The site on this target, a cupin from Acidobacteriota, posed a mixed chemical problem. Exposed valines, a leucine and a phenylalanine lay among acidic, basic and amide side chains, so a binder had to cover nonpolar surface without stranding the polar groups beside it.

Target sequence: MKHIKLIKDPIHDRNADDAKDKTVEQLYDGTFRRLVEVRLRNNAVLARHHADVPITVYCISGKGVFAAGSELDEFQELRPGTLLTLEAGIEHEVVADPEVHILVTKFKAN

Starting nanobody (VHH) sequence: QVKLEESGGGSVQTGGSLRLTCAASGRTIDDYLVGWFRQAPGKEREFVSGITPSGSPFGYADSVKGRFTISRDNAKNTVDLQMNSLKPEDTAIYYCAAKDFSSTSIGTPGEFYWGQGTQVTVSS

Here is the predicted structure of the unmutated complex.
């Protein structure tokens, strides 16, 4: 029907569940992209992993570190407005300091 | 201007333990990202682990994970690296580096305040 699909407004979602130190929520899964919302609190860590597809990461709020590379030795501060991109297969880890809220877009290609 | 001084290095046998301390002076490091790096003879300097201003450890190298623990004590203006189950492969000069969290990434040598290094030698 419409071309626009409104998912939600994650910046204004003030009723998010604060009981968990780590939440990972799929917001959208389409043919070409998948949107994931990550909230980390109390110095939680999204442990080392990689995606099979390229990703972008946008920091909505809070503060943290994005560590990347085969030895996790590339570091980027996450703070509101930080936007970064990472190629497929690159190991990465996200660290809250003490809390961070990010939006991850995973790019599907064939 | 922040100055960093590493201590606690030395010689130990395989399986031994050492605790390195990075002591800061001139300014408090409460708001700094602090990392430990090491450089073995003939190798590039490698990142060992980092710690955020609020005390979140991160980025442990695979070769040290489970054996090394980074911690900070802002009251003492220090960051420590506890090294357990040491192996000959851990032999290196260990460097502390600190960067204001609001500037650039910690993983770029020469963009940080660096200590002078402390030698760790692990014999078989």

All structures and binding outcomes here were computed, and none was tested by experiment. Residues are numbered sequentially along each chain, without an antibody numbering scheme.

In the starting model, the binder's CDR2 loop hydrogen-bonded to target Asn43 and Asp97. Binder Leu33, Phe47, Phe58 and Phe101 covered a patch that included target Val65, Leu72, Phe75 and Val95, and framework Asp62 formed a salt bridge with target Arg48. Each step applied mutations to the best design so far, called the parent sequence.

## Step 1: S54Q and F101Y

S54Q with F101Y had no expected effect on affinity. In CDR2, Gln54 kept the backbone hydrogen bond to target Asp97 but lost the serine's side-chain bonds to Asn43 and Asp97. In CDR3, Tyr101 left target Val65 and hydrogen-bonded to the backbone of Phe75. These changes may have offset each other, and the parent sequence was kept.

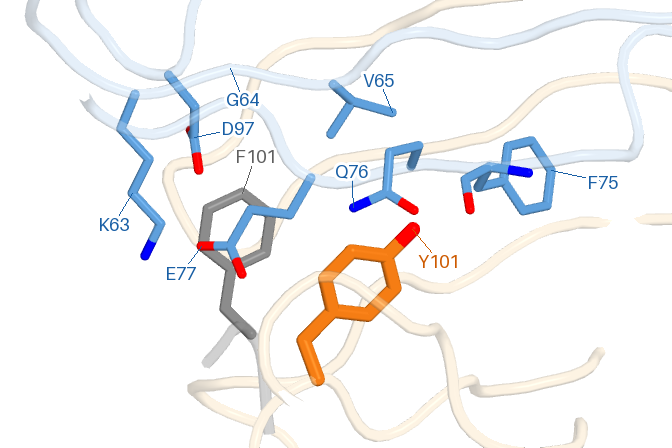
F101Y near target Val65, Phe75, Gln76 and Glu77, with the old side chain gray, the new one orange and target residues blue. Here and below, any dashes link polar atoms that lie close in one sampled model; the discussion ignores those that don't recur across predictions.

## Step 2: P53V and S105L

When P53V and S105L were modeled, the complex was destabilized. Binder Pro53 had only grazed target Asp97, as had Ser105 with Gln76, and the variant had no reliable placement. Such light contacts did not explain the loss, although removing proline may have loosened CDR2.

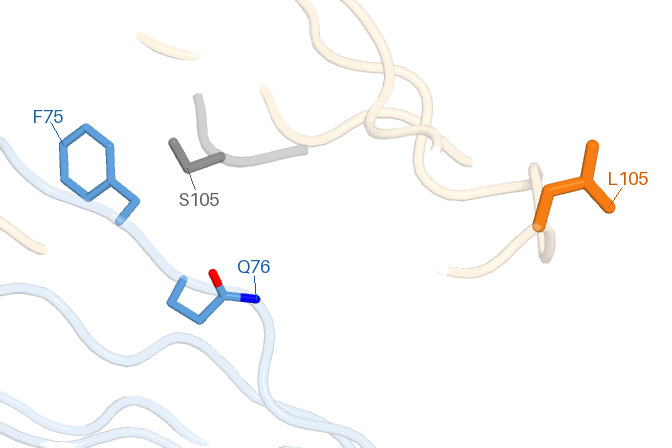
S105L near target Phe75 and Gln76, with the variant superimposed on the earlier design's pose.

## Step 3: F101W and S105V

Judged against the parent sequence, the predicted hold of the F101W, S105V variant was neither firmer nor looser. Trp101 retained target Val65 and Glu77 and reached Lys63, suggesting room for a larger ring. Val105 made no lasting contact, and binder Ser56 no longer rested against target Asn43. Neither mutation was kept.

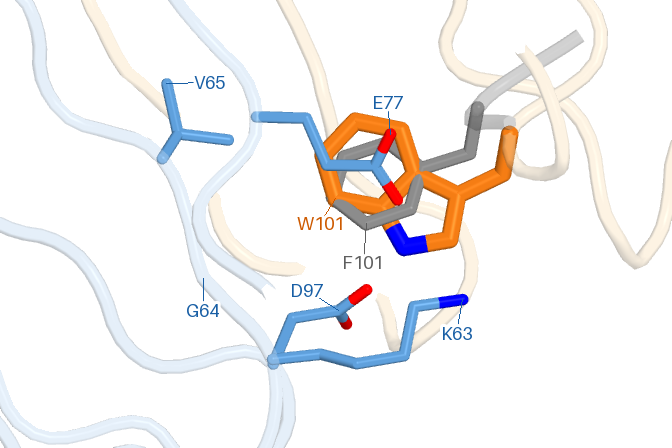
F101W beside target Lys63, Val65 and Glu77.

## Step 4: L33F and I106G

With L33F and I106G, the modeled association seemed to hold. Phe33 in CDR1 added target Phe75 and Glu77 to the leucine's Val65 contact, but binder Phe101 lost Val65, so coverage may simply have been redistributed. Position 106 had no stable contact in either form. The parent sequence stood.

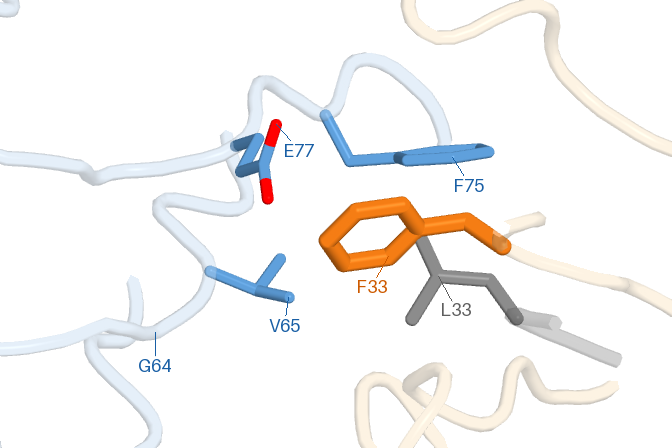
L33F among target Val65, Phe75 and Glu77.

## Step 5: F58I and G107P

The predicted binding call for F58I with G107P was a loss, and no dependable complex emerged. Phe58 in CDR2 had spanned target Val65, Ala67, Phe75 and Val95, which a smaller, branched isoleucine might cover poorly. Binder Gly107 had made no persistent contact, but proline could have distorted CDR3.

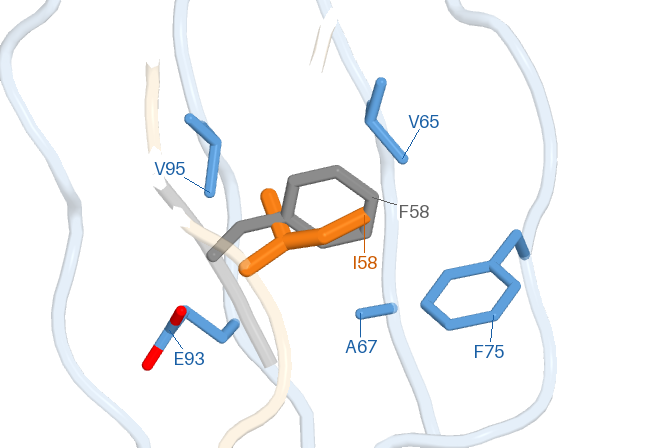
F58I facing target Val65, Ala67, Phe75 and Val95.

## Step 6: S56G and P109K

Against the parent sequence, S56G with P109K was predicted to make a far better binder. Ser56 in CDR2 had hydrogen-bonded to target Asn43 and the Ala96 backbone, whereas Gly56 merely brushed Asn43. Position 109 in CDR3 had no stable contact before or after. The contacts therefore did not explain the gain; glycine may have eased the CDR2 turn, or losing proline may have relaxed CDR3. Both mutations entered the parent sequence.

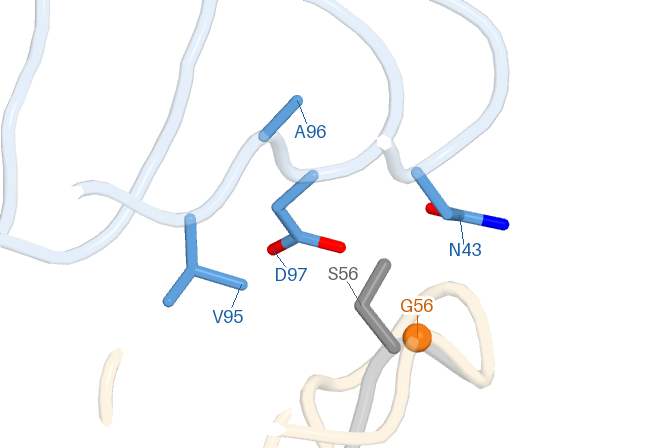
S56G near target Asn43, Ala96 and Asp97.

## Step 7: L33R and G59S

The predicted effect of L33R with G59S on affinity was strongly detrimental. Binder Leu33 had lain against target Val65, and the Gly59 backbone had hydrogen-bonded to target Arg48 and Glu93. The variant could not be placed reliably. A charge on the nonpolar patch, or a side chain crowding that close backbone approach, could have been responsible.

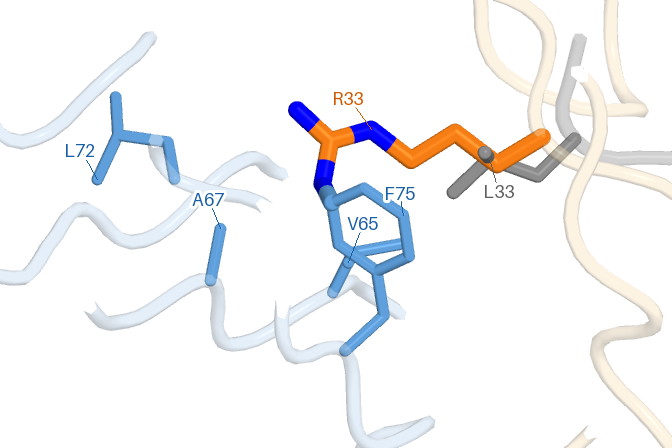
L33R near target Val65, Leu72 and Phe75.

## Step 8: L33M and F58Y

When L33M and F58Y were modeled, the complex was greatly destabilized and had no well-defined arrangement. Binder Leu33 had contacted target Val65, and Phe58 had covered target Phe75 and Val95. Although both mutations were conservative, the tyrosine hydroxyl may have lacked a partner, or flexible methionine may have fitted less snugly.

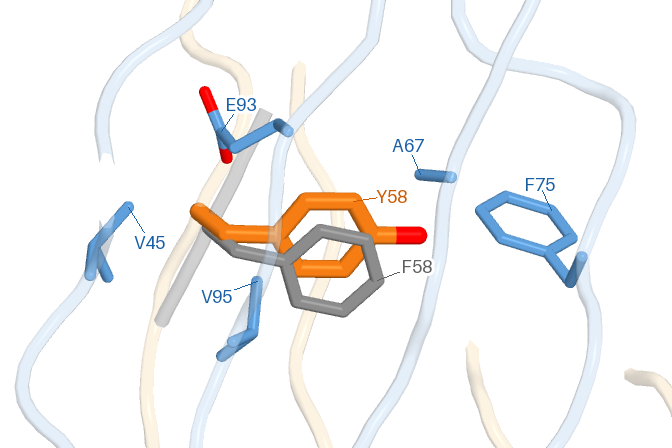
F58Y beside target Phe75, Glu93 and Val95.

## Step 9: P53L and S54E

Relative to the parent sequence, the P53L, S54E variant's predicted hold was much looser. Binder Pro53 and Ser54 had both rested on target Asp97, with the serine hydrogen-bonded to it. No credible pose remained. Glutamate would set like charges together, though this was also the second loss involving replacement of Pro53.

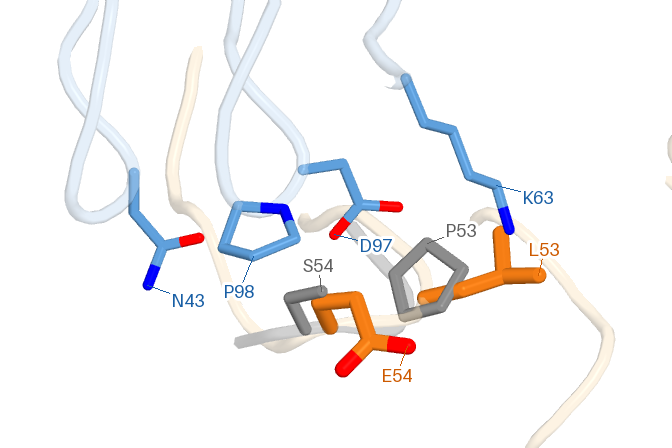
S54E and P53L near target Asn43, Asp97 and Pro98.

## Step 10: T52R and G55Q

With T52R and G55Q, the modeled association seemed to deteriorate sharply, leaving no settled pose. Binder Thr52 had hydrogen-bonded to target Asp97, and Gly55 had skimmed Asn43. Arginine complements aspartate in charge but was perhaps too long for this space, and glutamine may have strained the CDR2 turn.

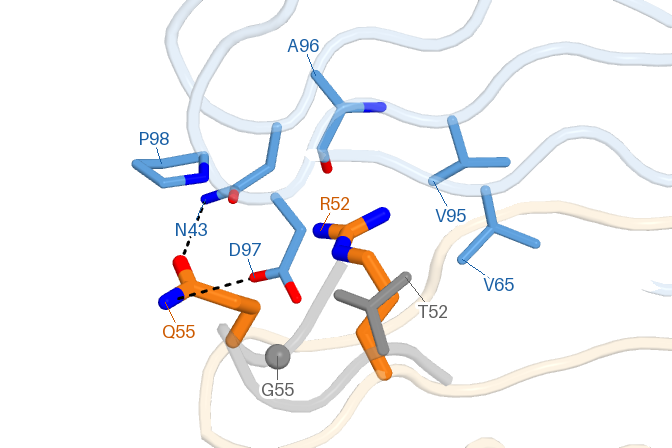
T52R and G55Q near target Asn43, Val95 and Asp97.

## Step 11: K99R and F112L

The predicted binding call for K99R with F112L, both in CDR3, was a gain. Lys99 had hardly reached target Phe75, but Arg99 hydrogen-bonded to the backbone of Leu72 and Phe75 and lay against Leu72 and Asp73. Its guanidinium group can donate to several carbonyls at once, which plausibly suited this helical stretch and the adjoining loop.

Binder position 112 moved from target Phe75 to Leu72 and Asp73. Binder Leu33 traded target Val65 for Leu72, which framework Phe37 also engaged, and framework Phe47 reached target Ser70. Both mutations were carried forward.

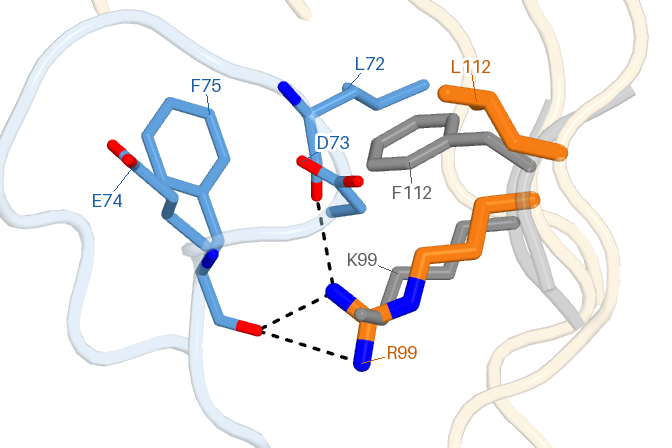
K99R and F112L against target Leu72, Asp73 and Phe75.

## Step 12: A97V and F101Y

Against the parent sequence, A97V with F101Y was predicted to make a much poorer binder. Binder Val97 lost the alanine's faint contact with target Leu72, and Tyr101 kept target Glu77 but not Val65. Contacts from binder Leu33, Phe47 and Ser54 to target Phe75, Ser70 and Asn43, respectively, also disappeared. Tyr101 had been tolerated in step 1, so added bulk at the base of CDR3 was a plausible cause, though the background differed.

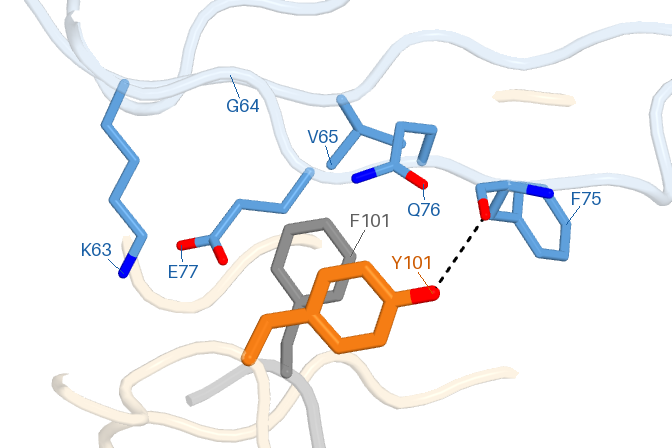
F101Y near target Val65, Phe75 and Glu77.

## Step 13: L33Q and T52L

The expected effect of L33Q with T52L on affinity was severely detrimental, and the model gave no trustworthy placement. Glutamine put a polar amide where binder Leu33 had covered target Leu72 and Phe75. Leucine removed the hydroxyl through which binder Thr52 could bond to target Asp97. Either mismatch might have sufficed.

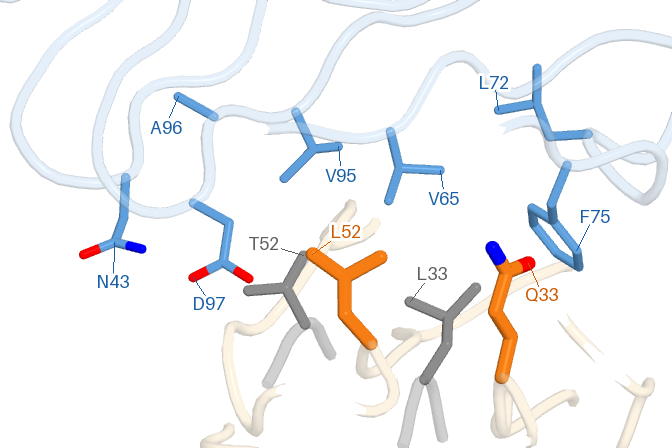
T52L and L33Q near target Leu72, Phe75, Val95 and Asp97.

## Step 14: T52Y and L112W

When T52Y and L112W were modeled, the complex was heavily destabilized and its geometry became uncertain. Tyrosine carries a hydroxyl, but probably too far out to reproduce the bond from binder Thr52 to target Asp97. Tryptophan may also have crowded target Leu72 and Asp73, where binder Leu112 had fitted.

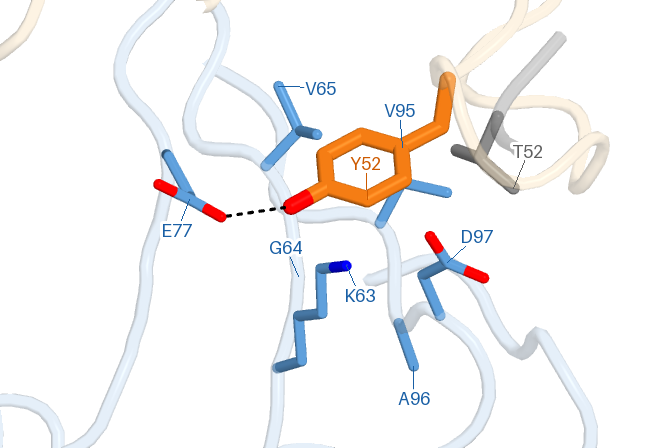
T52Y near target Val65, Val95 and Asp97.

## Step 15: S54T and L112F

Compared with the parent sequence, the predicted hold of the S54T, L112F variant was about the same. Binder Thr54 preserved the hydrogen bonds to target Asn43 and Asp97, consistent with a short hydroxyl side chain suiting that position. Binder Phe112 returned to target Phe75, while binder Phe47 took up Leu72 as Leu33 and Phe37 released it. This tolerance hinted that Arg99 had mattered more than Leu112 in step 11, without isolating it. Neither mutation was adopted.

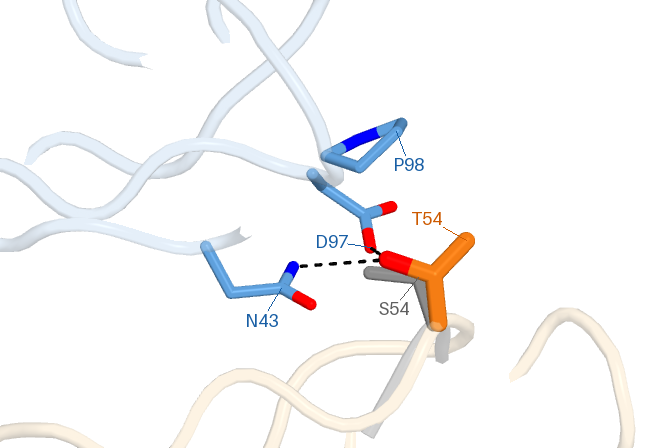
S54T beside target Asn43, Asp97 and Pro98.

## Step 16: T52H and S54K

With T52H and S54K, the modeled association seemed to deteriorate greatly, and no convincing pose was found. Both binder hydroxyls that had bonded to target Asp97 were replaced by larger groups. A positive charge near the aspartate apparently could not make up for the lost close fit.

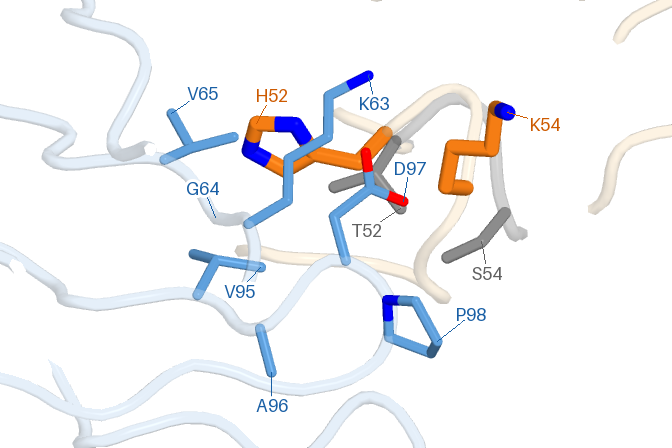
T52H and S54K near target Val95, Asp97 and Pro98, with the variant superimposed on the earlier design's pose.

## Step 17: S54G and G56S

The predicted binding call for S54G with G56S was a loss. Binder Gly54 kept only the backbone bond to target Asp97, while the restored Ser56 bonded to target Asn43, Asp97 and the Ala96 backbone. The binder shifted, with its Leu33 and Phe37 leaving target Leu72 and its Phe47 leaving Ser70. Moving the hydroxyl along CDR2 thus appeared to supply hydrogen bonds at the cost of fit elsewhere.

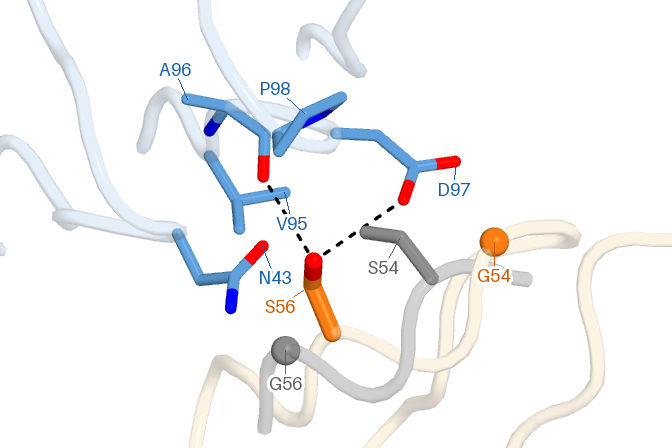
S54G and G56S near target Asn43, Ala96 and Asp97.

## Step 18: P57A and G110P

Against the parent sequence, P57A with G110P was predicted to make a better binder. Ala57 in CDR2 only grazed target Val45, as the proline had, along with Val95. Pro110 in CDR3 settled against target Asp73, where glycine had made no lasting contact, and neighboring binder Lys109 now formed a salt bridge with target Glu74. Binder Thr52 also reached target Val95, and Phe101 reached Lys63. Proline may have stiffened CDR3 in a useful shape, or alanine may have let CDR2 settle. Both mutations were carried forward.

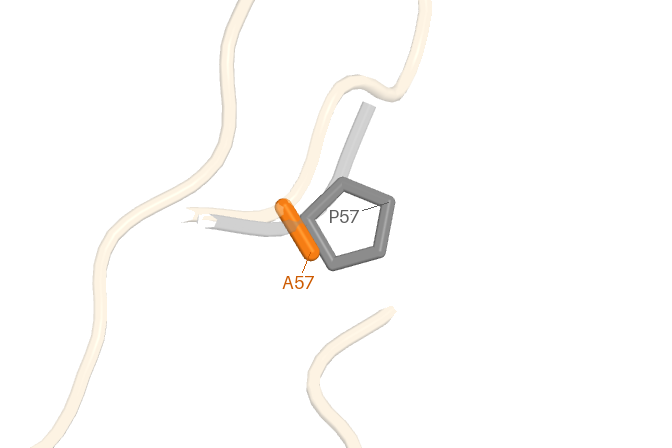
P57A, with no target residue close enough to be drawn.

## Step 19: S102L and S103R

The predicted effect of S102L with S103R on affinity was strongly detrimental. In CDR3, Ser102 and Ser103 had lightly touched target Arg79 and Glu77, respectively. Leu102 only skimmed target Lys63, Glu77 and Arg79, Arg103 found no stable partner, and binder Phe101 lost Lys63. Leucine may have suited these charged surroundings poorly, but such small contact changes did not account for the size of the loss.

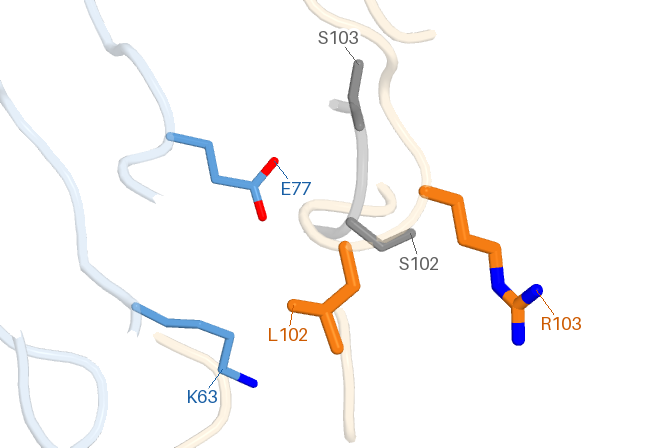
S103R and S102L near target Lys63 and Glu77, with the old binder superimposed on the new pose.

## The resulting design

The best design was that of step 18, carrying S56G, P57A, K99R, P109K, G110P and F112L. Its interface was modeled with confidence, and it was predicted to bind far better than the starting nanobody.

Final sequence: QVKLEESGGGSVQTGGSLRLTCAASGRTIDDYLVGWFRQAPGKEREFVSGITPSGGAFGYADSVKGRFTISRDNAKNTVDLQMNSLKPEDTAIYYCAARDFSSTSIGTKPELYWGQGTQVTVSS

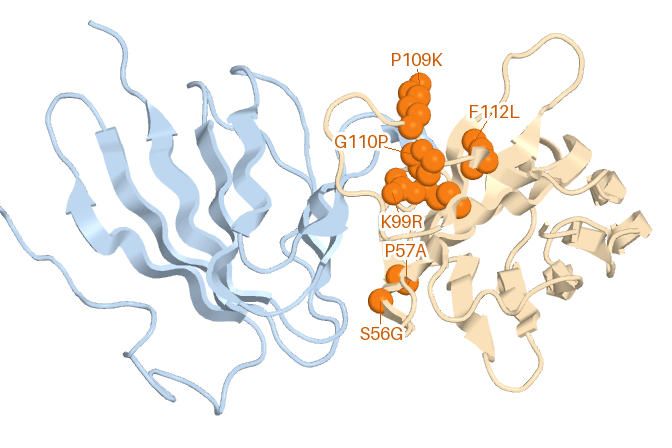
The whole final complex, with the target pale blue, the binder pale orange and side chains that differ from the start as orange spheres.

Because mutations came in pairs, preferences at single positions remained inferences. Around target Asn43 and Asp97, the predictions favored a compact CDR2, with Thr52, Pro53, serine or threonine at 54, and glycine at 55 and 56. Over target Ala67, Leu72, Phe75 and Val95, they favored nonpolar cover from binder Phe58, framework Phe37 and Phe47, and leucine or phenylalanine at 33 and 112. An aromatic ring at binder position 101 suited target Val65 and Glu77.

Along the target's acidic helix, the predictions favored binder Arg99 bonding to the backbone, Pro110 against Asp73 and Lys109 paired with Glu74. Binder Gly59 and Asp62 supplied polar links to target Glu93 and Arg48. The predictions disfavored variants with larger residues at binder position 52, charge at 54, polar groups at 33, replacements of Pro53 or Phe58, or added bulk at 97, 102 and 103. Overall, they favored short hydrogen-bond donors at target Asp97, a well-covered nonpolar center and basic side chains facing the helix.